Q: The target is a STAS domain protein from Methanoregulaceae: MSTILQVVEERRGVVPVLFLKGRMDATTSPEAEAHINRLIDAGEHQLVVDLSGLEYISSAGLRVLLAGLKRLKQCGGTMKLSALGPEIRKVFDIAGFNRLFAIHGSLDEALGAGPAT

The starting nanobody, numbered sequentially along its chain, is: EVQLVESGGGVVQPGGSLRLSCAASGFTLSDYNMEWVRQAPGKGPEWVSSILAIESYKLYADSVKGRFTISRDNSKNTLYLQMNSLRPEDTALYYCARGFNLENISRGQPFTYSSQGTLVTVSS

Structure prediction before any mutation:
Amino acid sequence: MSTILQVVEERRGVVPVLFLKGRMDATTSPEAEAHINRLIDAGEHQLVVDLSGLEYISSAGLRVLLAGLKRLKQCGGTMKLSALGPEIRKVFDIAGFNRLFAIHGSLDEALGAGPAT
Amino acid sequence: EVQLVESGGGVVQPGGSLRLSCAASGFTLSDYNMEWVRQAPGKGPEWVSSILAIESYKLYADSVKGRFTISRDNSKNTLYLQMNSLRPEDTALYYCARGFNLENISRGQPFTYSSQGTLVTVSS
Repeated sequence: MSTILQVVEERRGVVPVLFLKGRMDATTSPEAEAHINRLIDAGEHQLVVDLSGLEYISSAGLRVLLAGLKRLKQCGGTMKLSALGPEIRKVFDIAGFNRLFAIHGSLDEALGAGPAT
Repeated sequence: EVQLVESGGGVVQPGGSLRLSCAASGFTLSDYNMEWVRQAPGKGPEWVSSILAIESYKLYADSVKGRFTISRDNSKNTLYLQMNSLRPEDTALYYCARGFNLENISRGQPFTYSSQGTLVTVSS
């Protein structure tokens, strides 16, 4: 069972996009958290997190995403999620996160869509 | 045995306030997502508010934001819904529901156990 997480950062226009690939558990989540915090510390107010490559997320991973969302909301920003696979979507539905995050079916939708109201 | 017993419903005039309580037994309330759901006469269930096990994060339906507050008292193992500025459209049977345990996400479901409900009537 792999414990590897790859965090790839790109820009699409002015918006930073983080691609999370692999497994987001107690061991690997601190790397994703560091990337999110660095972007927010640098003054980014809008962030897209692409989950198309995410195979697994634990409670530790969910806590990282929630913490990032809370920080962004405090500065008037947003965190949008894109491309949840079926298993990750089930976890989000059960955790109540589908009511919390702006979730898009694809990266292009997350980058082009206006804020969900 | 898992039990949820709610109380605090009643008849109140528009603009009034009520505090609903949901006393939990048979489990540690803070380990689970907890929700308030309401069902108006002739309508389907409507989600009102959640308090997540993760960081006690609170969520509200748009229709109640700014008027309702969900909370819990872990020492009393009790969930609360403070309802202020009540409107006639808030009239419904209100019940609490236990979701999943965060540490066992794959086995939990929203509304895996719910109470019978307490009636709130808002009318002149």

A: All structures and outcomes here come from comparing computed predictions, not from measurements.

Q: The binder's Phe100 has no reliable contacts, since the starting design lacks a well-defined pose. Would swapping to the F100G variant improve our hit?

A: Yes, a large predicted improvement, and it becomes the baseline. The binder now settles into place, with its Gly100 grazing the target's Ile94. Removing the ring may relieve crowding or let the loop bend to fit.

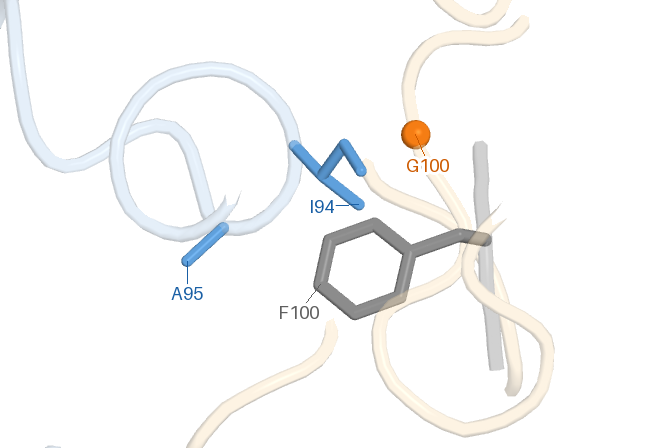
F100G is shown near the target's Ile94 and Ala95, with the old side chain gray, the new residue orange and target residues blue. Only one of the repeated predictions is pictured each time, with dashes for its possible hydrogen bonds; the description keeps to bonds found in a majority of the models.

Q: The binder's Leu52 rests on the target's Gly96 and Phe97, and its Leu102 on Ser59 and Leu62. Would L52T with L102V help or hurt?

A: They are predicted to hurt, so the baseline stays. The binder's Val102 keeps its partners and adds the target's Ala95, and some packing appears elsewhere, but Thr52 only skims the surface. Lost hydrophobic contact there is a plausible cause, though neither mutation is isolated.

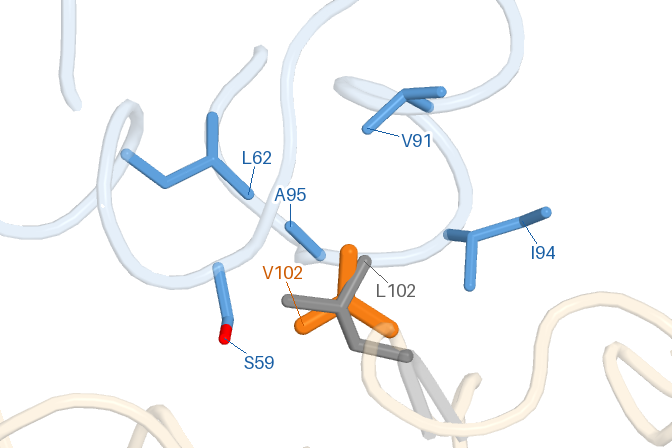
L102V is shown with the target's Ser59, Leu62 and Ala95.

Q: The binder's Glu55 forms a salt bridge with the target's Arg63 and leans on Leu66. Judge the E55L variant: does binding drop?

A: Yes, predicted binding drops sharply, and the mutation is discarded. Leucine still meets the target's Leu66 but cannot pair with Arg63, and the binder's Leu52 slips off the target's Gly96. Hydrophobic contact alone seems a poor substitute for the charge pair.

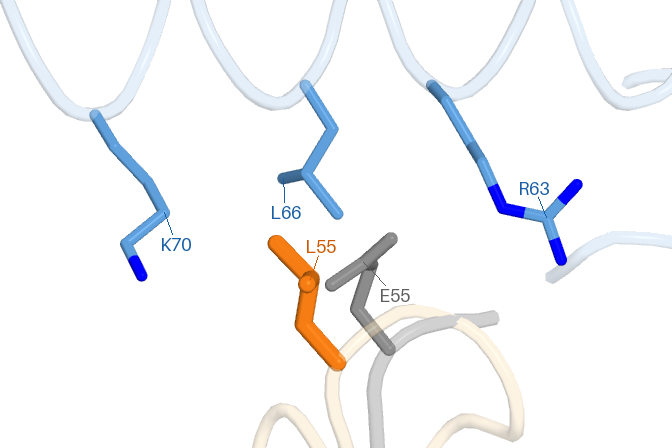
E55L is shown with the target's Arg63, Leu66 and Lys70.

Q: Near that Glu55 bridge, the binder's Tyr57 lies against the target's Leu66, Lys70 and Leu100, while its Arg107 has no stable partner. What would you anticipate from E55Q, Y57L and R107D?

A: A decline in predicted binding, so none is kept. The binder's Gln55 trades the salt bridge for a hydrogen bond to the target's Lys70, and Leu57 retains only Leu100, which the binder's Leu59 loses. Asp107 remains free. Both the missing charge pair and the thinner packing may contribute.

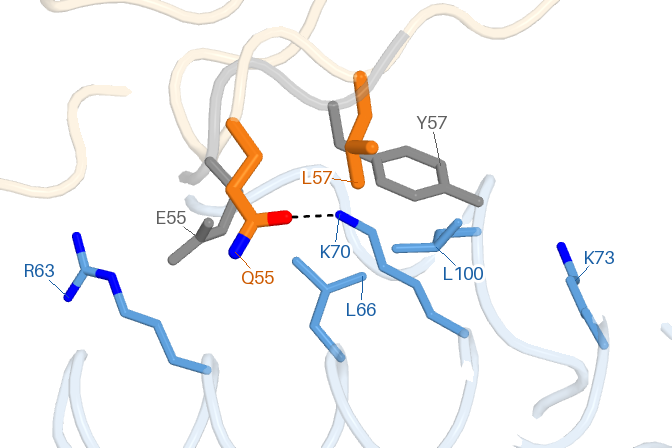
Y57L and E55Q are shown with the target's Arg63, Leu66, Lys70 and Leu100.

Q: The binder's Asn101 just brushes the target's Ile94. If the N101I variant were built, would it beat the baseline?

A: Probably not; it is predicted to fall short and is set aside. Isoleucine brushes Ile94 just as lightly, so the contacts do not explain the loss.

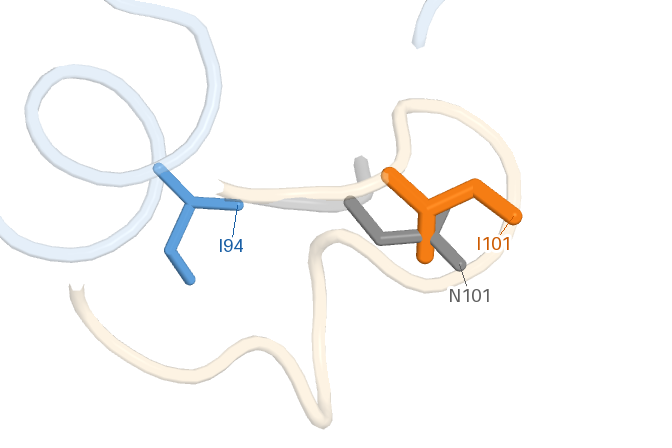
N101I is shown beside the target's Ile94.

Q: The binder's Glu35 and Glu55 pair with the target's Arg99 and Arg63, and its Ile54 nestles among Leu62, Arg63, Leu66 and Phe97. Does combining E35R, I54L and E55D raise, lower or preserve binding?

A: It lowers predicted binding greatly, and the baseline stands. No dependable pose remains. Arginine at 35 could repel the target's Arg99, and the shorter aspartate might not reach Arg63, but no single mutation can be blamed.

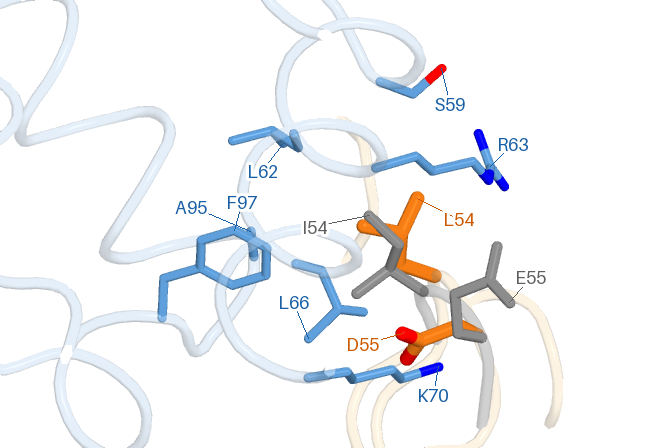
I54L and E55D are laid onto the earlier design's pose, near the target's Leu62, Arg63, Leu66 and Phe97.

Q: The binder's Ile105 touches the target's Val91 and Ile94, while its Gln109 has no lasting contact. Would a variant with I105L and Q109K improve on the baseline?

A: No, it is predicted to be a lateral change and is not adopted. Leu105 holds only the target's Ile94, and Lys109 finds no partner. Exchanging similar hydrophobic side chains seems to matter little in this setting.

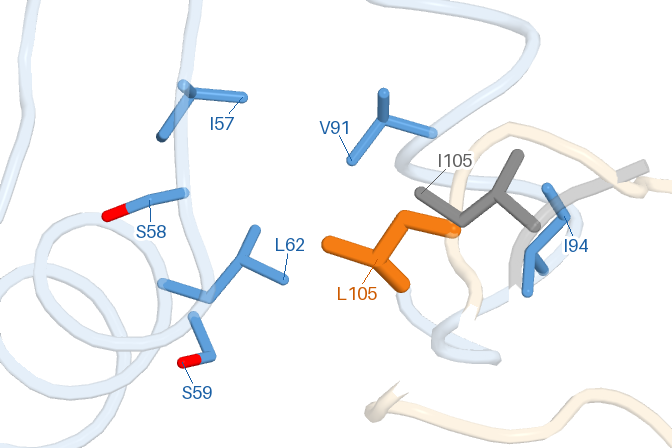
I105L is shown with the target's Leu62, Val91 and Ile94.

Q: Would L52Y help or hurt, where the binder's leucine sits against the target's Gly96 and Phe97?

A: It is predicted to hurt badly, so leucine stays. The binder can no longer be placed reliably. Packing against glycine means lying close to the target's backbone, which probably leaves no room for a tyrosine ring.

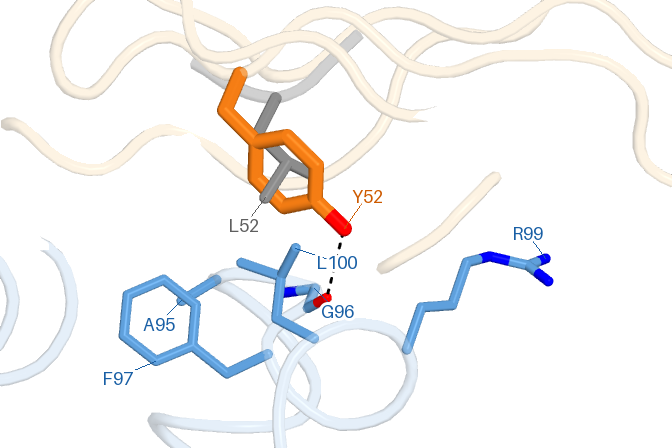
L52Y is shown with the target's Ala95, Gly96 and Phe97.

Q: Now judge L52Y with E55I, altering that same leucine and the glutamate paired with the target's Arg63. Does binding drop?

A: Yes, steeply in the prediction, and both are rejected. Again there is no trustworthy pose. L52Y does that by itself, so the cost of removing the charge cannot be separated out.

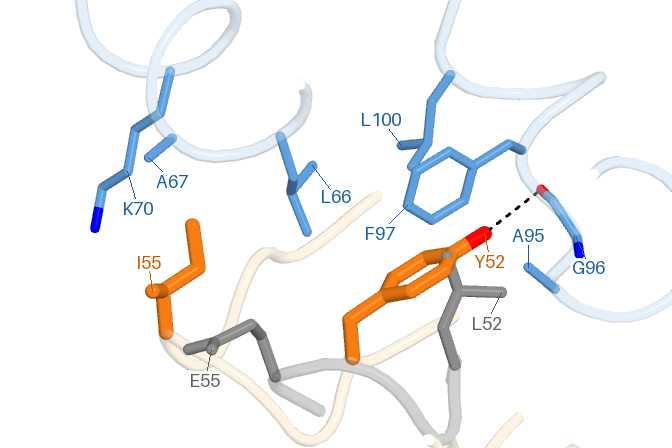
L52Y and E55I are shown with the target's Leu66, Lys70, Gly96 and Phe97.

Q: The binder's Ser106 makes no steady contact, while its Ile105 meets the target's Val91 and Ile94. What would you expect from I105L with S106H?

A: An improvement in predicted binding, making this the baseline. Leu105 spreads across the target's Ser59, Leu62, Val91, Ile94 and Ala95. His106 lies against the target's Tyr56 and Val91 and hydrogen-bonds to the Ile57 backbone. Since I105L brings no gain alongside Q109K, histidine may be anchoring the loop so that leucine can settle in.

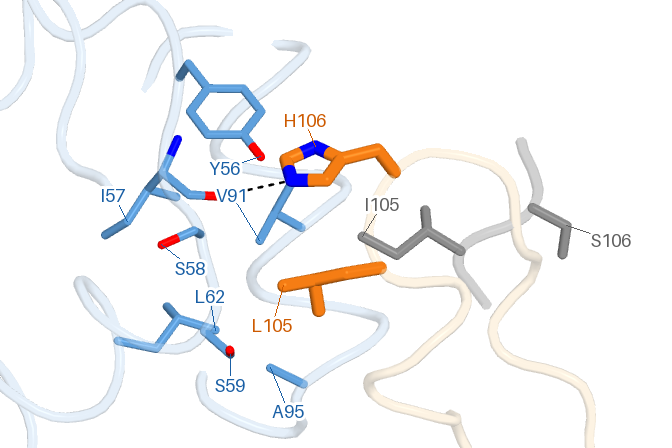
I105L and S106H are shown with the target's Tyr56, Ile57, Leu62 and Val91.

Q: H106N replaces that histidine on the target's Tyr56, Ile57 and Val91. If built, would this variant beat the baseline?

A: Probably not; its computed binding is weaker, so histidine is retained. Asparagine only grazes the target's Val91, without the backbone hydrogen bond. The ring apparently offers reach and packing surface that a small amide lacks.

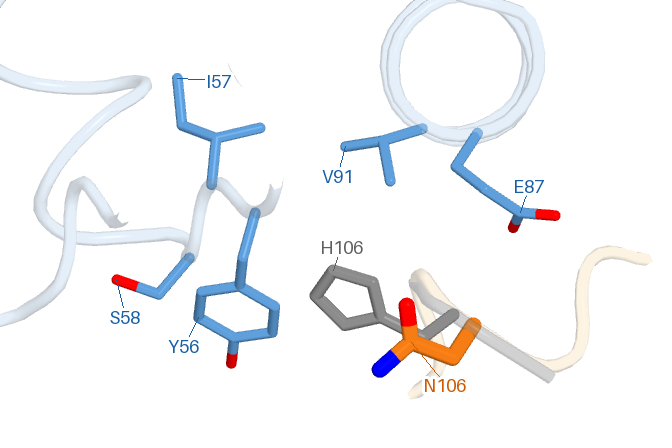
H106N is shown with the target's Tyr56, Ile57 and Val91.

Q: The binder's Ser56 has no regular partner, unlike its His106 at the target's Tyr56, Ile57 and Val91. Does S56D with H106N raise, lower or preserve binding?

A: It lowers predicted binding, and neither is kept. Asn106 touches the target's Tyr56 but misses the backbone bond, Asp56 contacts nothing steadily, and the binder's Glu55 loses its bridge to Arg63. Losing histidine may be explanation enough.

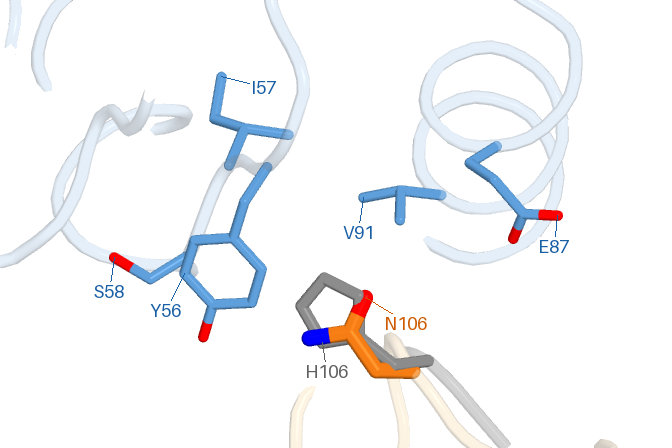
H106N is shown near the target's Tyr56, Ile57, Ser58 and Val91.

Q: The binder's Ile54 fits among the target's Leu62, Arg63, Leu66 and Phe97, and its Asn104 skims Ile94. Would switching to I54W with N104I improve our hit?

A: No, it is a major predicted setback, leaving the baseline unchanged. Trp54 adds the target's Ala95, but the binder's Leu52 comes off Gly96 and Phe97, and its Glu55 off Leu66. Ile104 has no stable contact. The bulky tryptophan may be prying its neighbors away, although N104I could contribute.

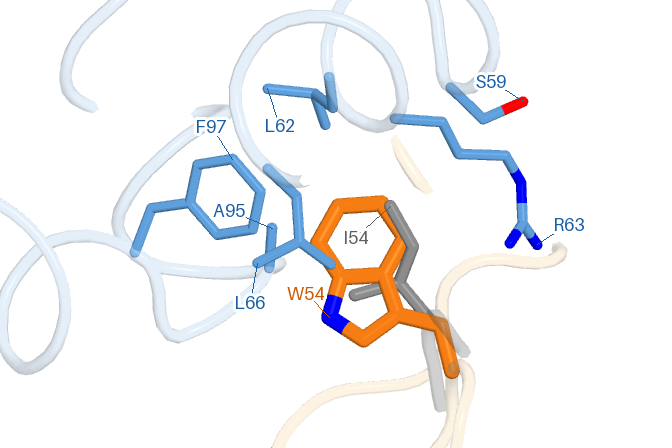
I54W is shown with the target's Leu62, Arg63, Leu66, Ala95 and Phe97.

Q: In the baseline, the binder's Asn101 and Gln109 lightly touch the target's Ile94, and its Phe111 has no consistent contact. Would N101S, Q109K and F111P help or hurt?

A: They are predicted to help, and all three join the baseline. Lys109 forms a salt bridge with the target's Asp93, Ser101 still brushes Ile94, and Pro111 has no partner. The binder's His106 gains a hydrogen bond to the target's Tyr56 while leaving Val91. The earlier Q109K variant lacks this bridge, so it may depend on a loop shaped by the other mutations.

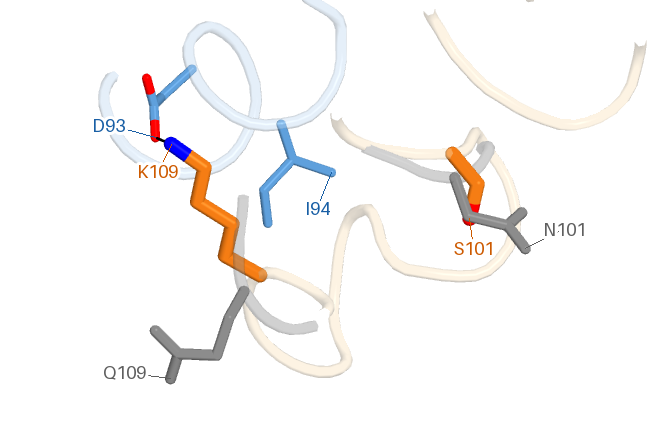
Q109K and N101S are shown with the target's Asp93 and Ile94.

Q: The binder's Lys58 makes no sustained contact with the target. Judge K58I: does binding drop?

A: No, predicted binding holds about steady, and the baseline keeps lysine. Isoleucine does not engage the target either, which probably explains the indifference.

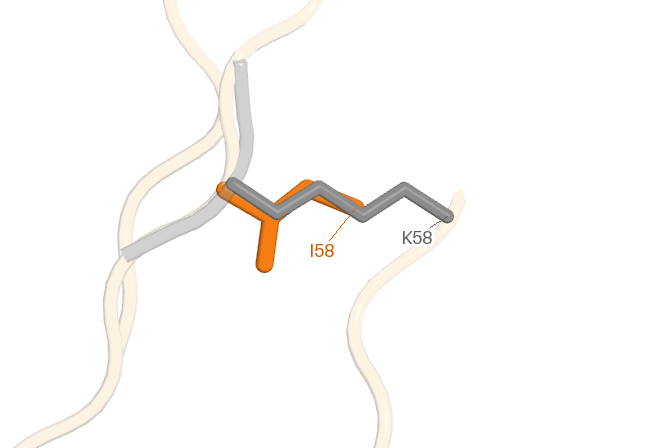
K58I is shown with no target residue close enough to draw.

Q: The binder's Tyr57 meets the target's Leu66, Lys70 and Leu100, its Ser101 grazes Ile94, and its Leu105 spans Ser59, Leu62, Val91, Ile94 and Ala95. Would a variant with Y57V, S101G and L105V beat the baseline?

A: Probably not; it is expected to fall far short and is dropped. Val57 loses the target's Lys70, Val105 loses Ser59 and Leu62, and Gly101 still grazes Ile94. The binder's Leu102 picks up Ser59, but its Leu52 leaves Phe97. The valines may be too short, and glycine may loosen the loop.

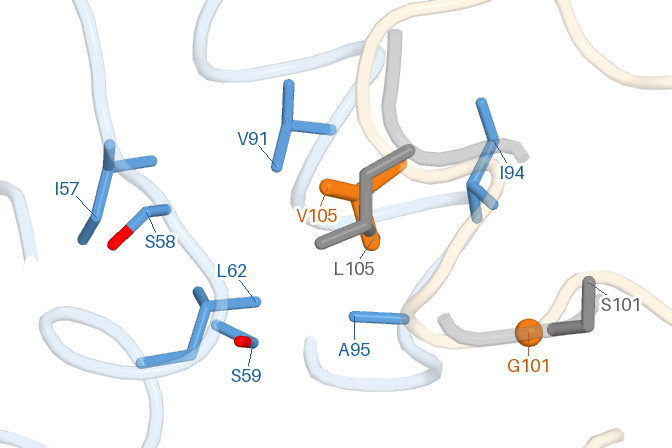
L105V and S101G are shown with the target's Ser59, Leu62, Val91 and Ile94.

Q: The binder's Asn33 hydrogen-bonds to the target's backbone at Ile94 and Ala95, and its Leu52 covers Gly96 and Phe97. Does N33I with L52S raise, lower or preserve binding?

A: It lowers modelled binding severely, so both are discarded. No reliable pose emerges. Isoleucine's side chain cannot hydrogen-bond and serine offers little hydrophobic surface, so two neighboring anchors probably go at once.

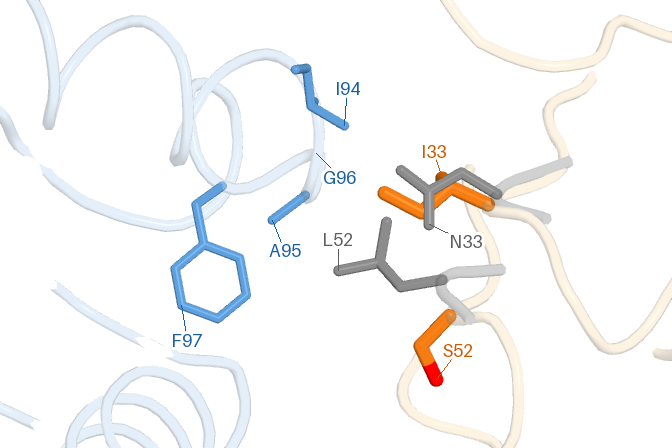
N33I and L52S are laid onto the earlier design's pose, beside the target's Ile94, Ala95, Gly96 and Phe97.

Q: The binder's Tyr57 rests on the target's Leu66, Lys70 and Leu100, while its Leu102 now only skims Ser59 and Arg63. Would swapping the baseline for Y57F with L102F improve our hit?

A: No, it is a large predicted setback, and the baseline holds. Phe57 keeps the same partners, and Phe102 presses on the target's Ser59, Leu62, Arg63 and Ala95. The binder's Glu55 gains a salt bridge to Lys70, while its His106 loses the hydrogen bond to Tyr56. These contacts do not readily explain so large a loss.

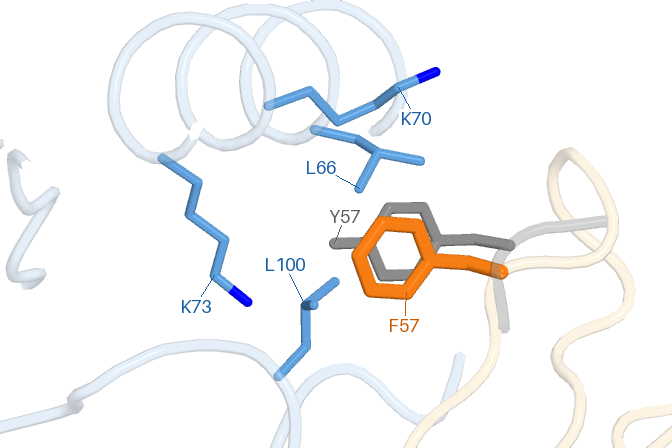
Y57F is shown with the target's Leu66, Lys70, Lys73 and Leu100.

Q: Which design comes out best overall?

A: The one carrying F100G, N101S, I105L, S106H, Q109K and F111P, which has a confidently modelled interface and is predicted to bind far better than the start: EVQLVESGGGVVQPGGSLRLSCAASGFTLSDYNMEWVRQAPGKGPEWVSSILAIESYKLYADSVKGRFTISRDNSKNTLYLQMNSLRPEDTALYYCARGGSLENLHRGKPPTYSSQGTLVTVSS

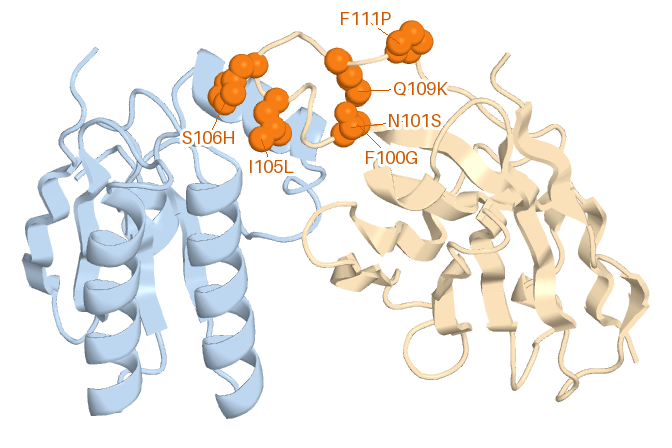
The final complex is shown with the target pale blue, the binder pale orange and side chains that differ from the start as orange spheres.

Q: What does this target want from a binder?

A: The predictions favor medium-sized hydrophobic side chains on its largely helical face. The binder's Leu52 covers the target's Gly96 and Phe97, its Ile54 fits among Leu62, Leu66 and Phe97, and its Leu105 reaches from Leu62 to Ile94. The binder's Tyr57 and Leu59 add packing on the target's Leu100, and its Trp47 on Arg99.

Around these, they favor matched polar groups: the binder's Glu55 opposite the target's Arg63, its Lys109 opposite Asp93, its Asn33 bonding to the backbone of Ile94 and Ala95, and its His106 engaging Tyr56 and the Ile57 backbone. Glycine is strongly preferred over phenylalanine at binder position 100, despite hardly touching the target.

The predictions disfavor tyrosine at binder position 52 and asparagine at 106, along with variants that shrink 52, put tryptophan at 54 or remove the charge at 55. Extra contacts alone do not ensure better predicted binding, especially when existing ones are displaced.